# Reading a binder interface on mycothiol acetyltransferase

The target is mycothiol acetyltransferase from Planococcaceae, an enzyme that transfers an acetyl group during mycothiol synthesis; the sequence may cover one domain of it.

Target sequence: MNFQIRQARPGDSEAVAPLIVNAIGEIADHMTAENEPEKILQKLRAMVEGEHTRHSHRFTYVAEVDEAIAGILVLYHGKEAEALDRYLIEQLKQEGHARTIEPEAHLDEWYIDTVSVDPAFQGQRIGSRLFEYAETIVAENGGGKLALNVDLQKEGAIRLYHRLGFAITEPWTIIGEPFHHMVKTI

The site combines a strand (Y111 to V117), the loop after it (D118 to R125), and helices carrying such residues as P18, V21, P37 and I40. It mixes greasy patches with acids, among them E26, E104, D113 and D118.

The binder is a 65-residue minibinder. Its N-terminal arm, roughly residues 1 to 11, runs along the strand, while helix 1 and helix 3 cover neighbouring surfaces.

Starting binder sequence: QDYFFVKNRPISPEALLAAMQERYGFTPEEREELKAEVERRGDLTQEEVYELMLEFRRRIKAERQ

Computed backbone of the complex, before any changes:
Amino acid sequence: MNFQIRQARPGDSEAVAPLIVNAIGEIADHMTAENEPEKILQKLRAMVEGEHTRHSHRFTYVAEVDEAIAGILVLYHGKEAEALDRYLIEQLKQEGHARTIEPEAHLDEWYIDTVSVDPAFQGQRIGSRLFEYAETIVAENGGGKLALNVDLQKEGAIRLYHRLGFAITEPWTIIGEPFHHMVKTI
Amino acid sequence: QDYFFVKNRPISPEALLAAMQERYGFTPEEREELKAEVERRGDLTQEEVYELMLEFRRRIKAERQ
């Protein structure tokens, strides 16, 4: 089996958008201002294809197994996040949807927005390899803090992130739901 | 195993089916069959819906051979 991780391209949008939804759930409803699954996916595909929001191909990496996209990583530096979210807020406002998009990271840290692996590709350690890839990107860009947010109820995931060297630093809230903010220094 | 790491938010069965049915290339008839089965079982967790969907995918792949 051939395995590689590469930066996403606009043409990956149909493979990538479903994996984003599976990881972020109702945050996708909020960010798209849609409540119908097909419309949410359509807007997320457009976000992947575009240049200006969090889930752009610019910030997305794909794990390929024999040329099939088996998983994704969405990674960007917190210093970029405000502009990405401002663009989305303005776009939604032009569509008639006034809302806020809450920051998910501090300005001085890299942020893992999304890691998602297709369940059909389980047992191949793709998730672990995507985390390693994120750390490589941070190291190659001078190191620093690498952060993620995890739902308080996901005890197995919290234990995994501890094993990967992340530590809980503070509470965080996204769409009214509580998270642990976890950080690893690279 | 280690899928859906971050943010790992809950997703409704309807949204999960819509996202993954397209990815797996199910026909409209196959999508309706799977949706009906999820509804029939009721109150499935997200993980249980995934497991059912993967079993369904394996069955359909075997039938197409």

All structures, gains, losses and neutral results here are computed, not measured. Each variant is compared with the parent, the highest-ranked design so far, and replaces it only by ranking higher.

## The N-terminal arm along the strand

Problem: The starting design is the parent. K7R and R9L alter the arm, and L54I alters helix 3. What happens when all three come together?

Solution: The predicted effect is strongly negative, so the parent stays. R7 keeps K7's salt bridges with the target's E104 and D113, and I54 still touches P119 and A120. L9, however, loses R9's salt bridges with E26 and D151 and its backbone pairing with A23. The weakened hold of the arm may contribute, though the replacements are not separated.

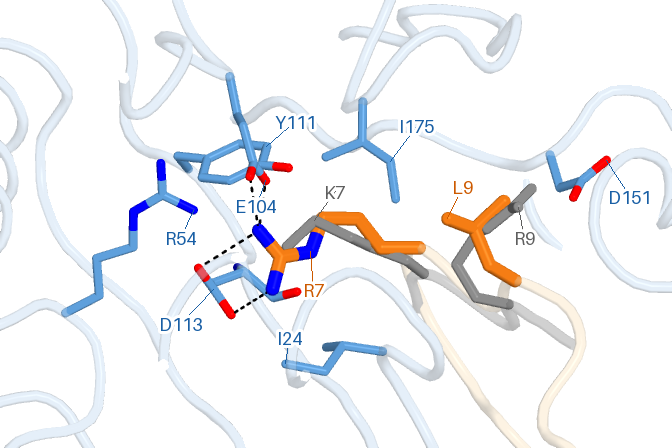
Close-up of K7R and R9L, old side chains gray, new ones orange and target residues blue, including E104, D113 and D151. Only one of the repeated predictions is pictured each time, with dashes for its possible hydrogen bonds; the text follows the consensus of the predictions, so the two can differ.

Problem: Two neighbouring aromatics in the arm are replaced, Y3P and F4E. Does the strand's edge accept a proline and an acid?

Solution: This variant is a better predicted binder and becomes the parent. Y3 touches V117, P119 and Q122; P3 instead meets G127, S128, F131, L160 and L164. F4 sits on N22, S116 and P119, whereas E4 pairs with V117 through its backbone and its side chain hydrogen-bonds to the backbone of G123. A polar side chain with a hydrogen-bonding partner plausibly helps, although F5 gives up its backbone pairing with V115.

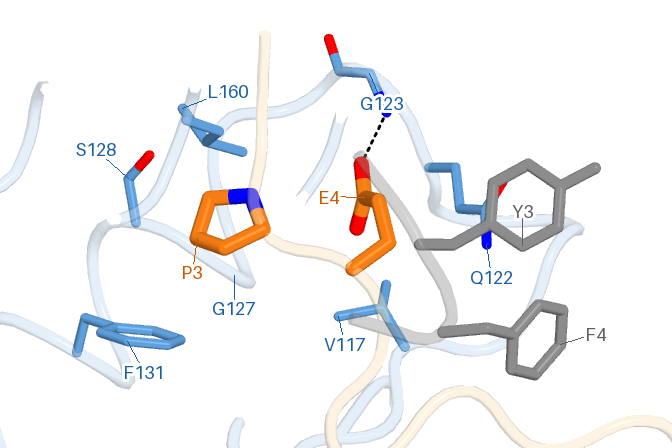
Close-up of Y3P and F4E, with the old binder laid onto the new pose, near V117, G123, F131 and L160.

## Where the arm meets the helices

Problem: E4D shortens an acid in the arm, while A15W and R23V change helix 1. Can the parent absorb all three?

Solution: They are predicted to be very damaging, and the parent is kept. In the parent, E4 bonds to V117 and G123, the binder's A15 only grazes P37, and R23 forms a salt bridge with D118. The variant's placement is too uncertain to read new contacts, so the cause stays open.

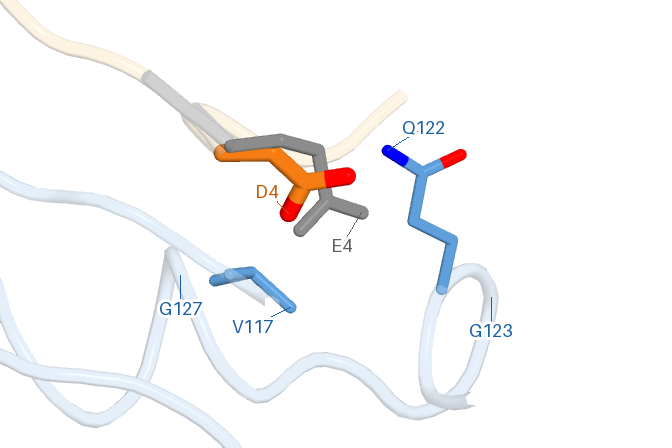
Close-up of E4D, with the target's V117, Q122, G123 and G127.

Problem: N8A trims the arm, A15L enlarges a helix 1 side chain, and Y50R puts a positive charge on helix 3. How does the set rank?

Solution: It ranks higher, and all three replacements carry forward. A8 keeps the backbone pairing with A23 but loses N8's touch on K154. L15 now reaches V21, P37 and I40, where the binder's alanine hardly reached P37. R50 hydrogen-bonds to N22's side chain and backbone. Added greasy contact at position 15 is a likely contributor, but not an isolated one.

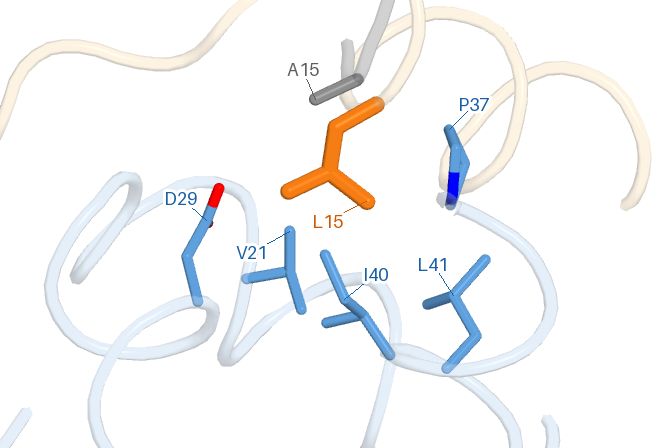
Close-up of A15L, with the target's V21, D29, P37, I40 and L41.

Problem: V6L and P10Y enlarge two arm residues, and R50H alters helix 3. Is there room?

Solution: The variant is a poorer predicted binder, and the parent stands. V6 pairs with V115 and touches F131 and Y161; L6 loses all of these and lies loosely near N22, A23 and K154. Y10 keeps the backbone bond with E26, and H50 keeps one hydrogen bond to N22. The larger leucine may not suit V6's place, since the arm's contacts shift.

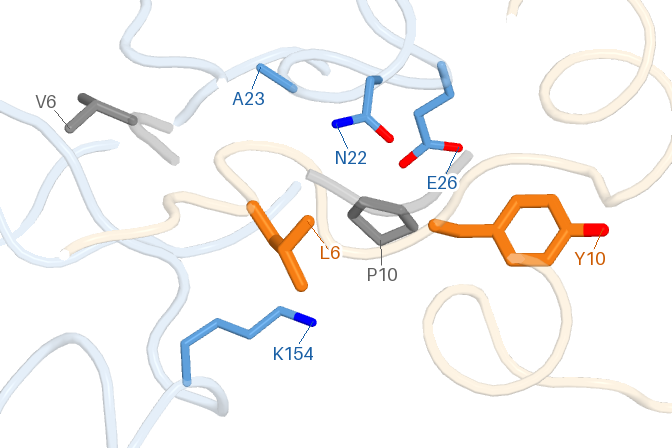
Close-up of V6L and P10Y, with the old binder laid onto the new pose, near N22, A23, E26 and K154.

Problem: D2E lengthens an acid, E4F swaps an acid for an aromatic, and L54V trims helix 3. What is the combined effect?

Solution: Together they are predicted to be tolerated, with no clear change, so the parent remains. E2 still bonds to the backbone of I126 but loses its bonds to G127 and S128. F4 keeps the backbone pairing with V117 while losing the side-chain bond to G123, and V54 still covers P119 and A120. The preserved contacts may be enough to hold the ranking level.

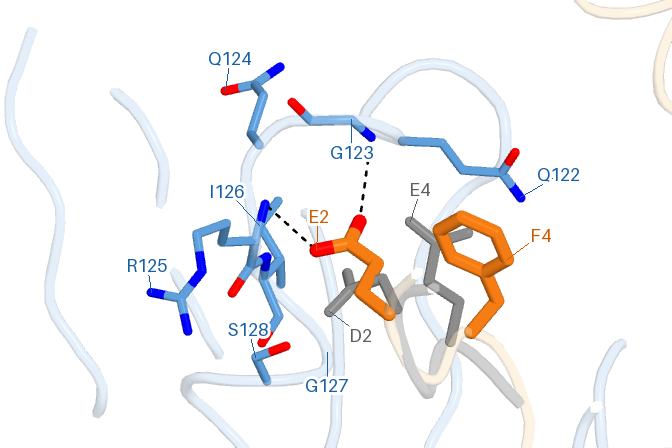
Close-up of D2E and E4F, with target residues including Q122, G123, R125, I126 and S128.

Problem: I11R places a charge at the end of the arm, Y24F removes a hydroxyl from helix 1, and R57Y changes helix 3. Does the new charge pay its way?

Solution: The variant is predicted to be a far poorer binder, and the parent is unchanged. R11 gains a salt bridge with D29 but leaves V21 and G25. F24 loses Y24's hydrogen bond to D118, while Y57 still touches A120. One new charge pair evidently does not offset the rest, though the blame cannot be divided.

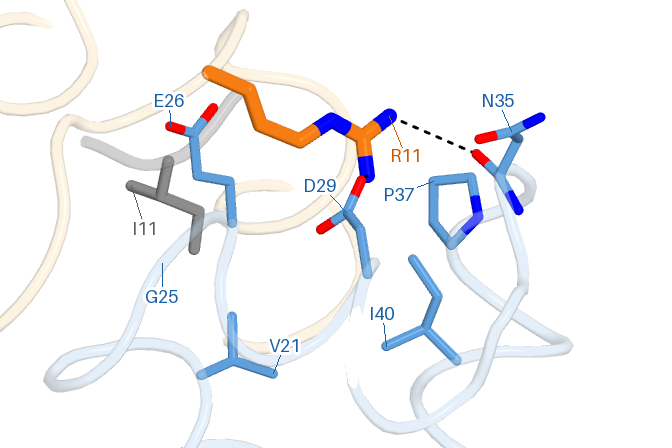
Close-up of I11R, with target residues including V21, G25, D29, P37 and I40.

Problem: P10Y and I11F put two aromatics side by side in the arm, and R50L removes a charge from helix 3. Will more greasy surface help?

Solution: No; a large predicted loss follows, and the parent is retained. Y10 gains contact with E26 and E177, but F11 leaves V21 and G25 and only skims E26. L50 rests on P119 without R50's hydrogen bonds to N22, which a leucine side chain cannot make. E4's bonds to V117 and G123 also vanish, so several losses coincide.

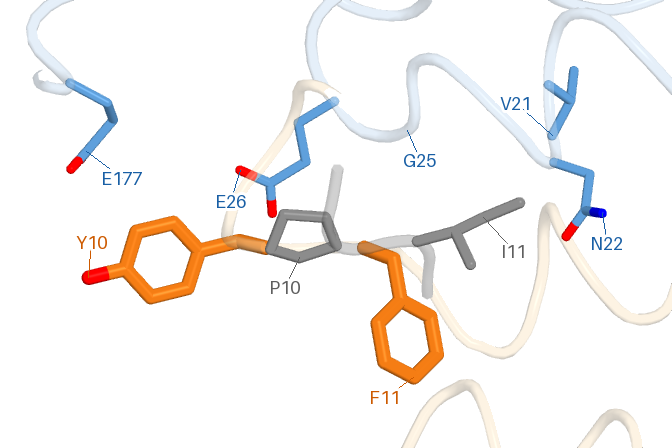
Close-up of P10Y and I11F, with the target's V21, N22, G25, E26 and E177.

Problem: P3Y restores an aromatic near the start of the arm, and A8D adds an acid. Where does this pair land?

Solution: It is predicted to be neutral, and the parent does not change. Y3 keeps G127, S128, F131 and L160 but drops L164. D8 retains the backbone pairing with A23 and adds a salt bridge with K154, while D2 loses bonds to the backbone of I126 and G127. These gains and losses may roughly cancel.

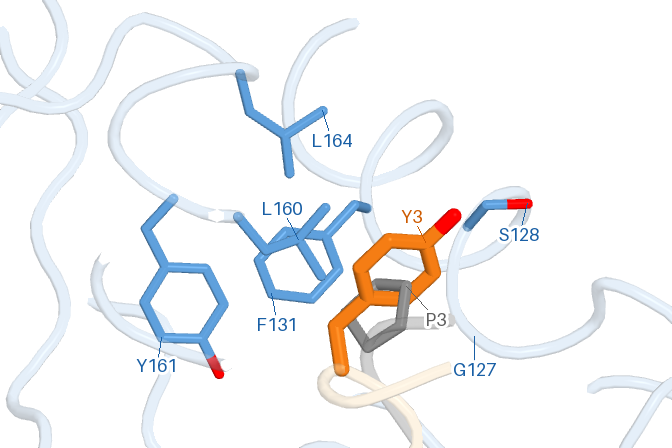
Close-up of P3Y, with target residues including G127, F131, L160 and L164.

## The faces of helix 1

Problem: L15E and R23Q both make helix 1 more polar or less positive. Does the target accept that?

Solution: The pair is predicted to be highly damaging, and the parent holds. E15 still touches P37 and I40 but leaves V21 and comes near the like-charged D29. Q23 keeps a hydrogen bond to D118 but loses R23's salt bridge there and its bonds to the backbone of the target's A15 and I69. An acid beside greasy residues and another acid is a plausible problem.

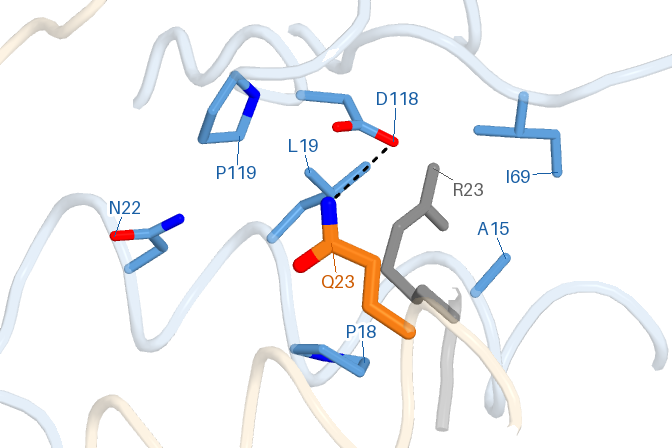
Close-up of R23Q, with target residues including A15, P18, L19, I69 and D118.

Problem: A19E and M20I are neighbours on helix 1. Can this turn take a charge and a branched side chain?

Solution: The variant ranks much lower, leaving the parent in place. E19 keeps P18 and gains V21 and N22 but loses the contact with L41. I20 has no steady contact, where M20 touches P18 and N22. A charged side chain among mostly greasy neighbours may cost more than its new contacts return.

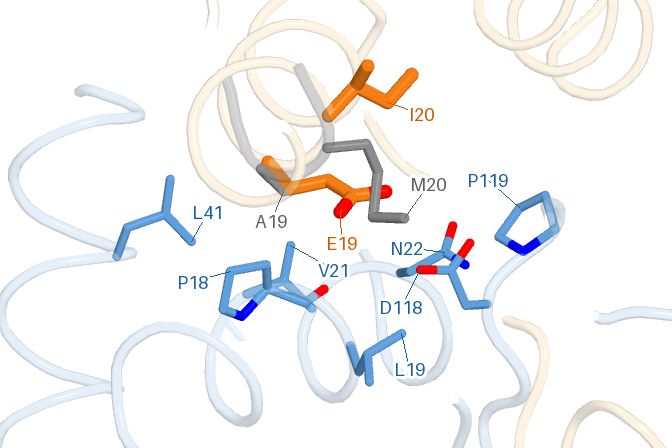
Close-up of A19E and M20I, with target residues including P18, V21, N22 and L41.

Problem: F5Y adds a hydroxyl to the arm, R23E reverses a charge, and Y24F removes a hydroxyl. What is the net result?

Solution: A steep predicted loss, so the parent survives. Y5 keeps F5's contacts and gains a hydrogen bond to Q122. E23, by contrast, faces D118 with like charge where R23 formed a salt bridge, and F24 drops its bond to the same aspartate. Repulsion at D118 is a reasonable suspect.

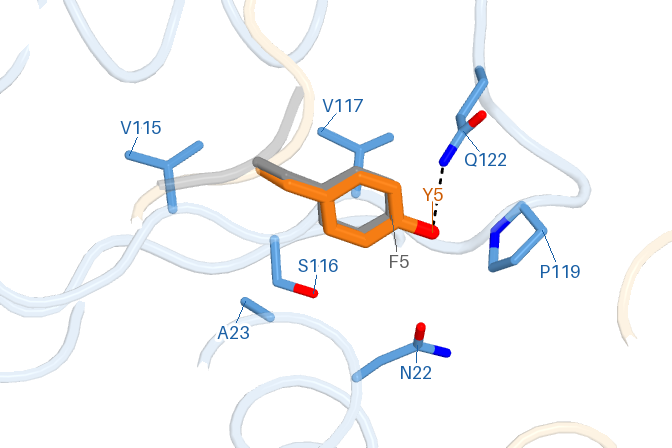
Close-up of F5Y, with target residues including N22, A23, S116 and Q122.

## The arm and helix 1 together

Problem: D2E lengthens an acid, and R9M exchanges a charge for a greasy chain. Is R9's charge essential?

Solution: Apparently not in this setting: the variant is predicted to be about equal to the parent, which stays. M9 loses the salt bridges with E26 and D151 but keeps the backbone pairing with A23 and touches I24, I27, I175 and F179. E2 keeps bonds to the backbone of R125 and I126. Methionine's greasy contacts may compensate for the lost charge pairs.

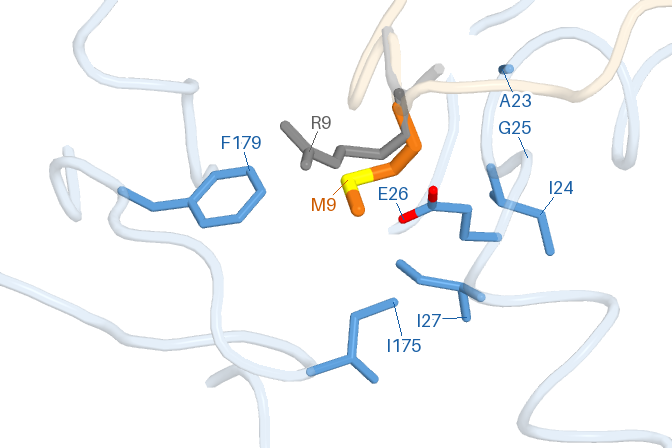
Close-up of R9M, with target residues including A23, E26, I27, I175 and F179.

Problem: F5L shrinks an arm residue, R23L removes a charge from helix 1, and L54V trims helix 3. Can the interface spare them?

Solution: This set brings a predicted gain and becomes the parent. L5 and V54 keep their predecessors' contacts. L23 gives up the salt bridge with D118, yet touches the target's A15, P18, L19 and D118. Leucine's match to the greasy neighbours may offset the lost charge pair, but no single replacement can claim the gain.

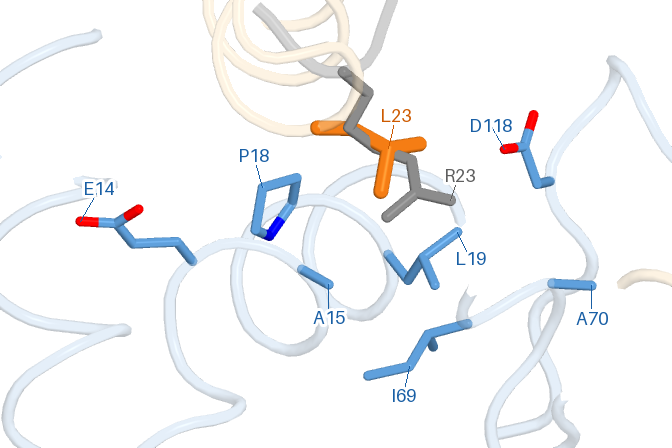
Close-up of R23L, with target residues including A15, P18, L19, I69 and D118.

Problem: E22L removes an acid from helix 1, and T27N changes a loop. Does either matter?

Solution: The pair is predicted to be tolerated without a clear shift, and the parent stays. E22 has a salt bridge with R45 but also sits near like-charged E38; L22 keeps only P18. Losing attraction and repulsion together may balance out. Position 27 has no steady contact before or after.

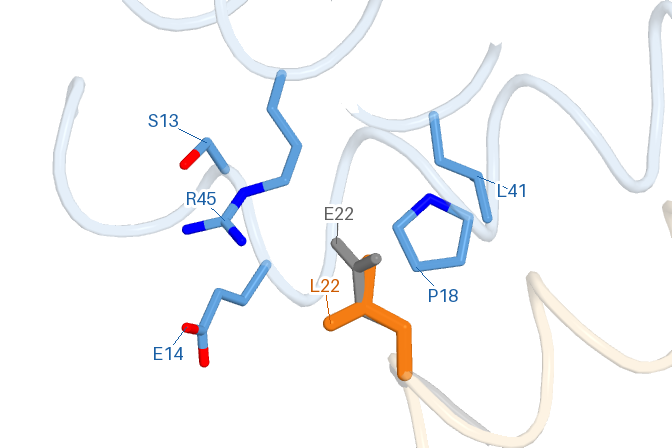
Close-up of E22L, with the target's S13, E14, P18, L41 and R45.

Problem: Q1G and Q21A strip away two polar side chains. Are they doing any work?

Solution: Little, it seems: the ranking is essentially level, and the parent is kept. Q1 only brushes L160 and R163, G1 only L160, and position 21 has no steady contact either way. Side chains with so little contact plausibly have little to lose.

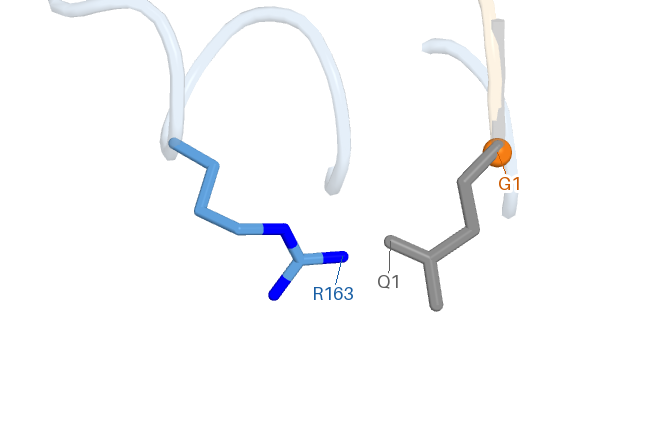
Close-up of Q1G, with the target's R163.

Problem: K7P removes a charge from the arm, while L16V and L23Q alter helix 1. What becomes of the pose?

Solution: It can no longer be placed with confidence, and the variant is predicted to be much worse; the parent stands. K7 has salt bridges with E104 and D113, which proline cannot form. L23 touches P18 and L19, while L16 barely meets N22. The uncertain pose prevents a finer explanation.

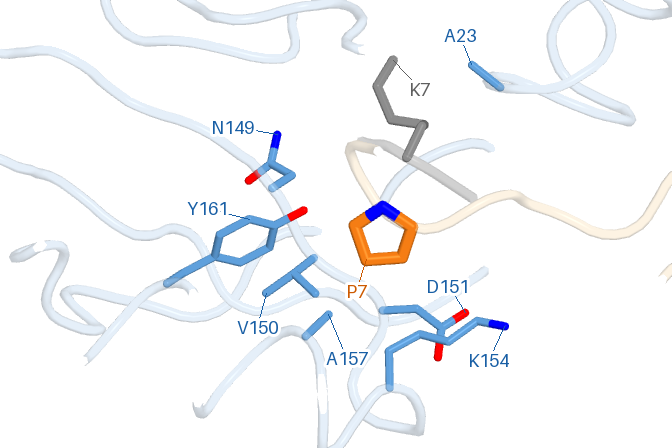
Close-up of K7P, with target residues including N149, D151, K154 and Y161.

The highest-ranked design overall is therefore the parent set by F5L, R23L and L54V. It ranks far above the starting design, and its interface is predicted with confidence.

Final binder sequence: QDPELVKARPISPELLLAAMQELYGFTPEEREELKAEVERRGDLTQEEVRELMVEFRRRIKAERQ

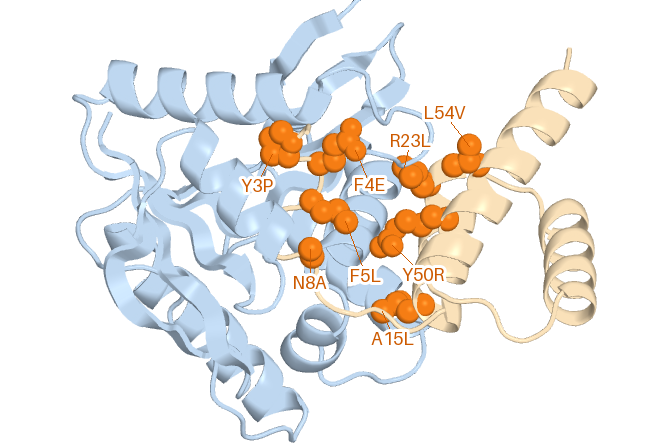
The whole final complex, target pale blue and binder pale orange, with side chains that differ from the start as orange spheres.

## What this target wants from a binder

The predictions favor an arm that keeps its backbone pairing with A23 and V115. Along it, V6 suits the patch of V115, F131 and Y161, K7 answers E104 and D113, and I11 covers V21 and G25. Position 3 accepts proline or tyrosine, position 4 glutamate or phenylalanine, and position 9 arginine or methionine, but leucine at 9 appears in a poor set.

On helix 1, the predictions favor leucine at 15, small A19 and M20 beside it, and Y24 bonded to D118. Position 23 works as arginine or leucine, while valine, glutamine and glutamate occur only in poorly ranked sets. On helix 3, R50 serves N22, and position 54 needs only a modest greasy side chain.

The patterns to avoid are acids near D29 or D118, charges at 11 or 19, and loss of K7's charge. Most of these come from combined replacements, so they are leads rather than proofs.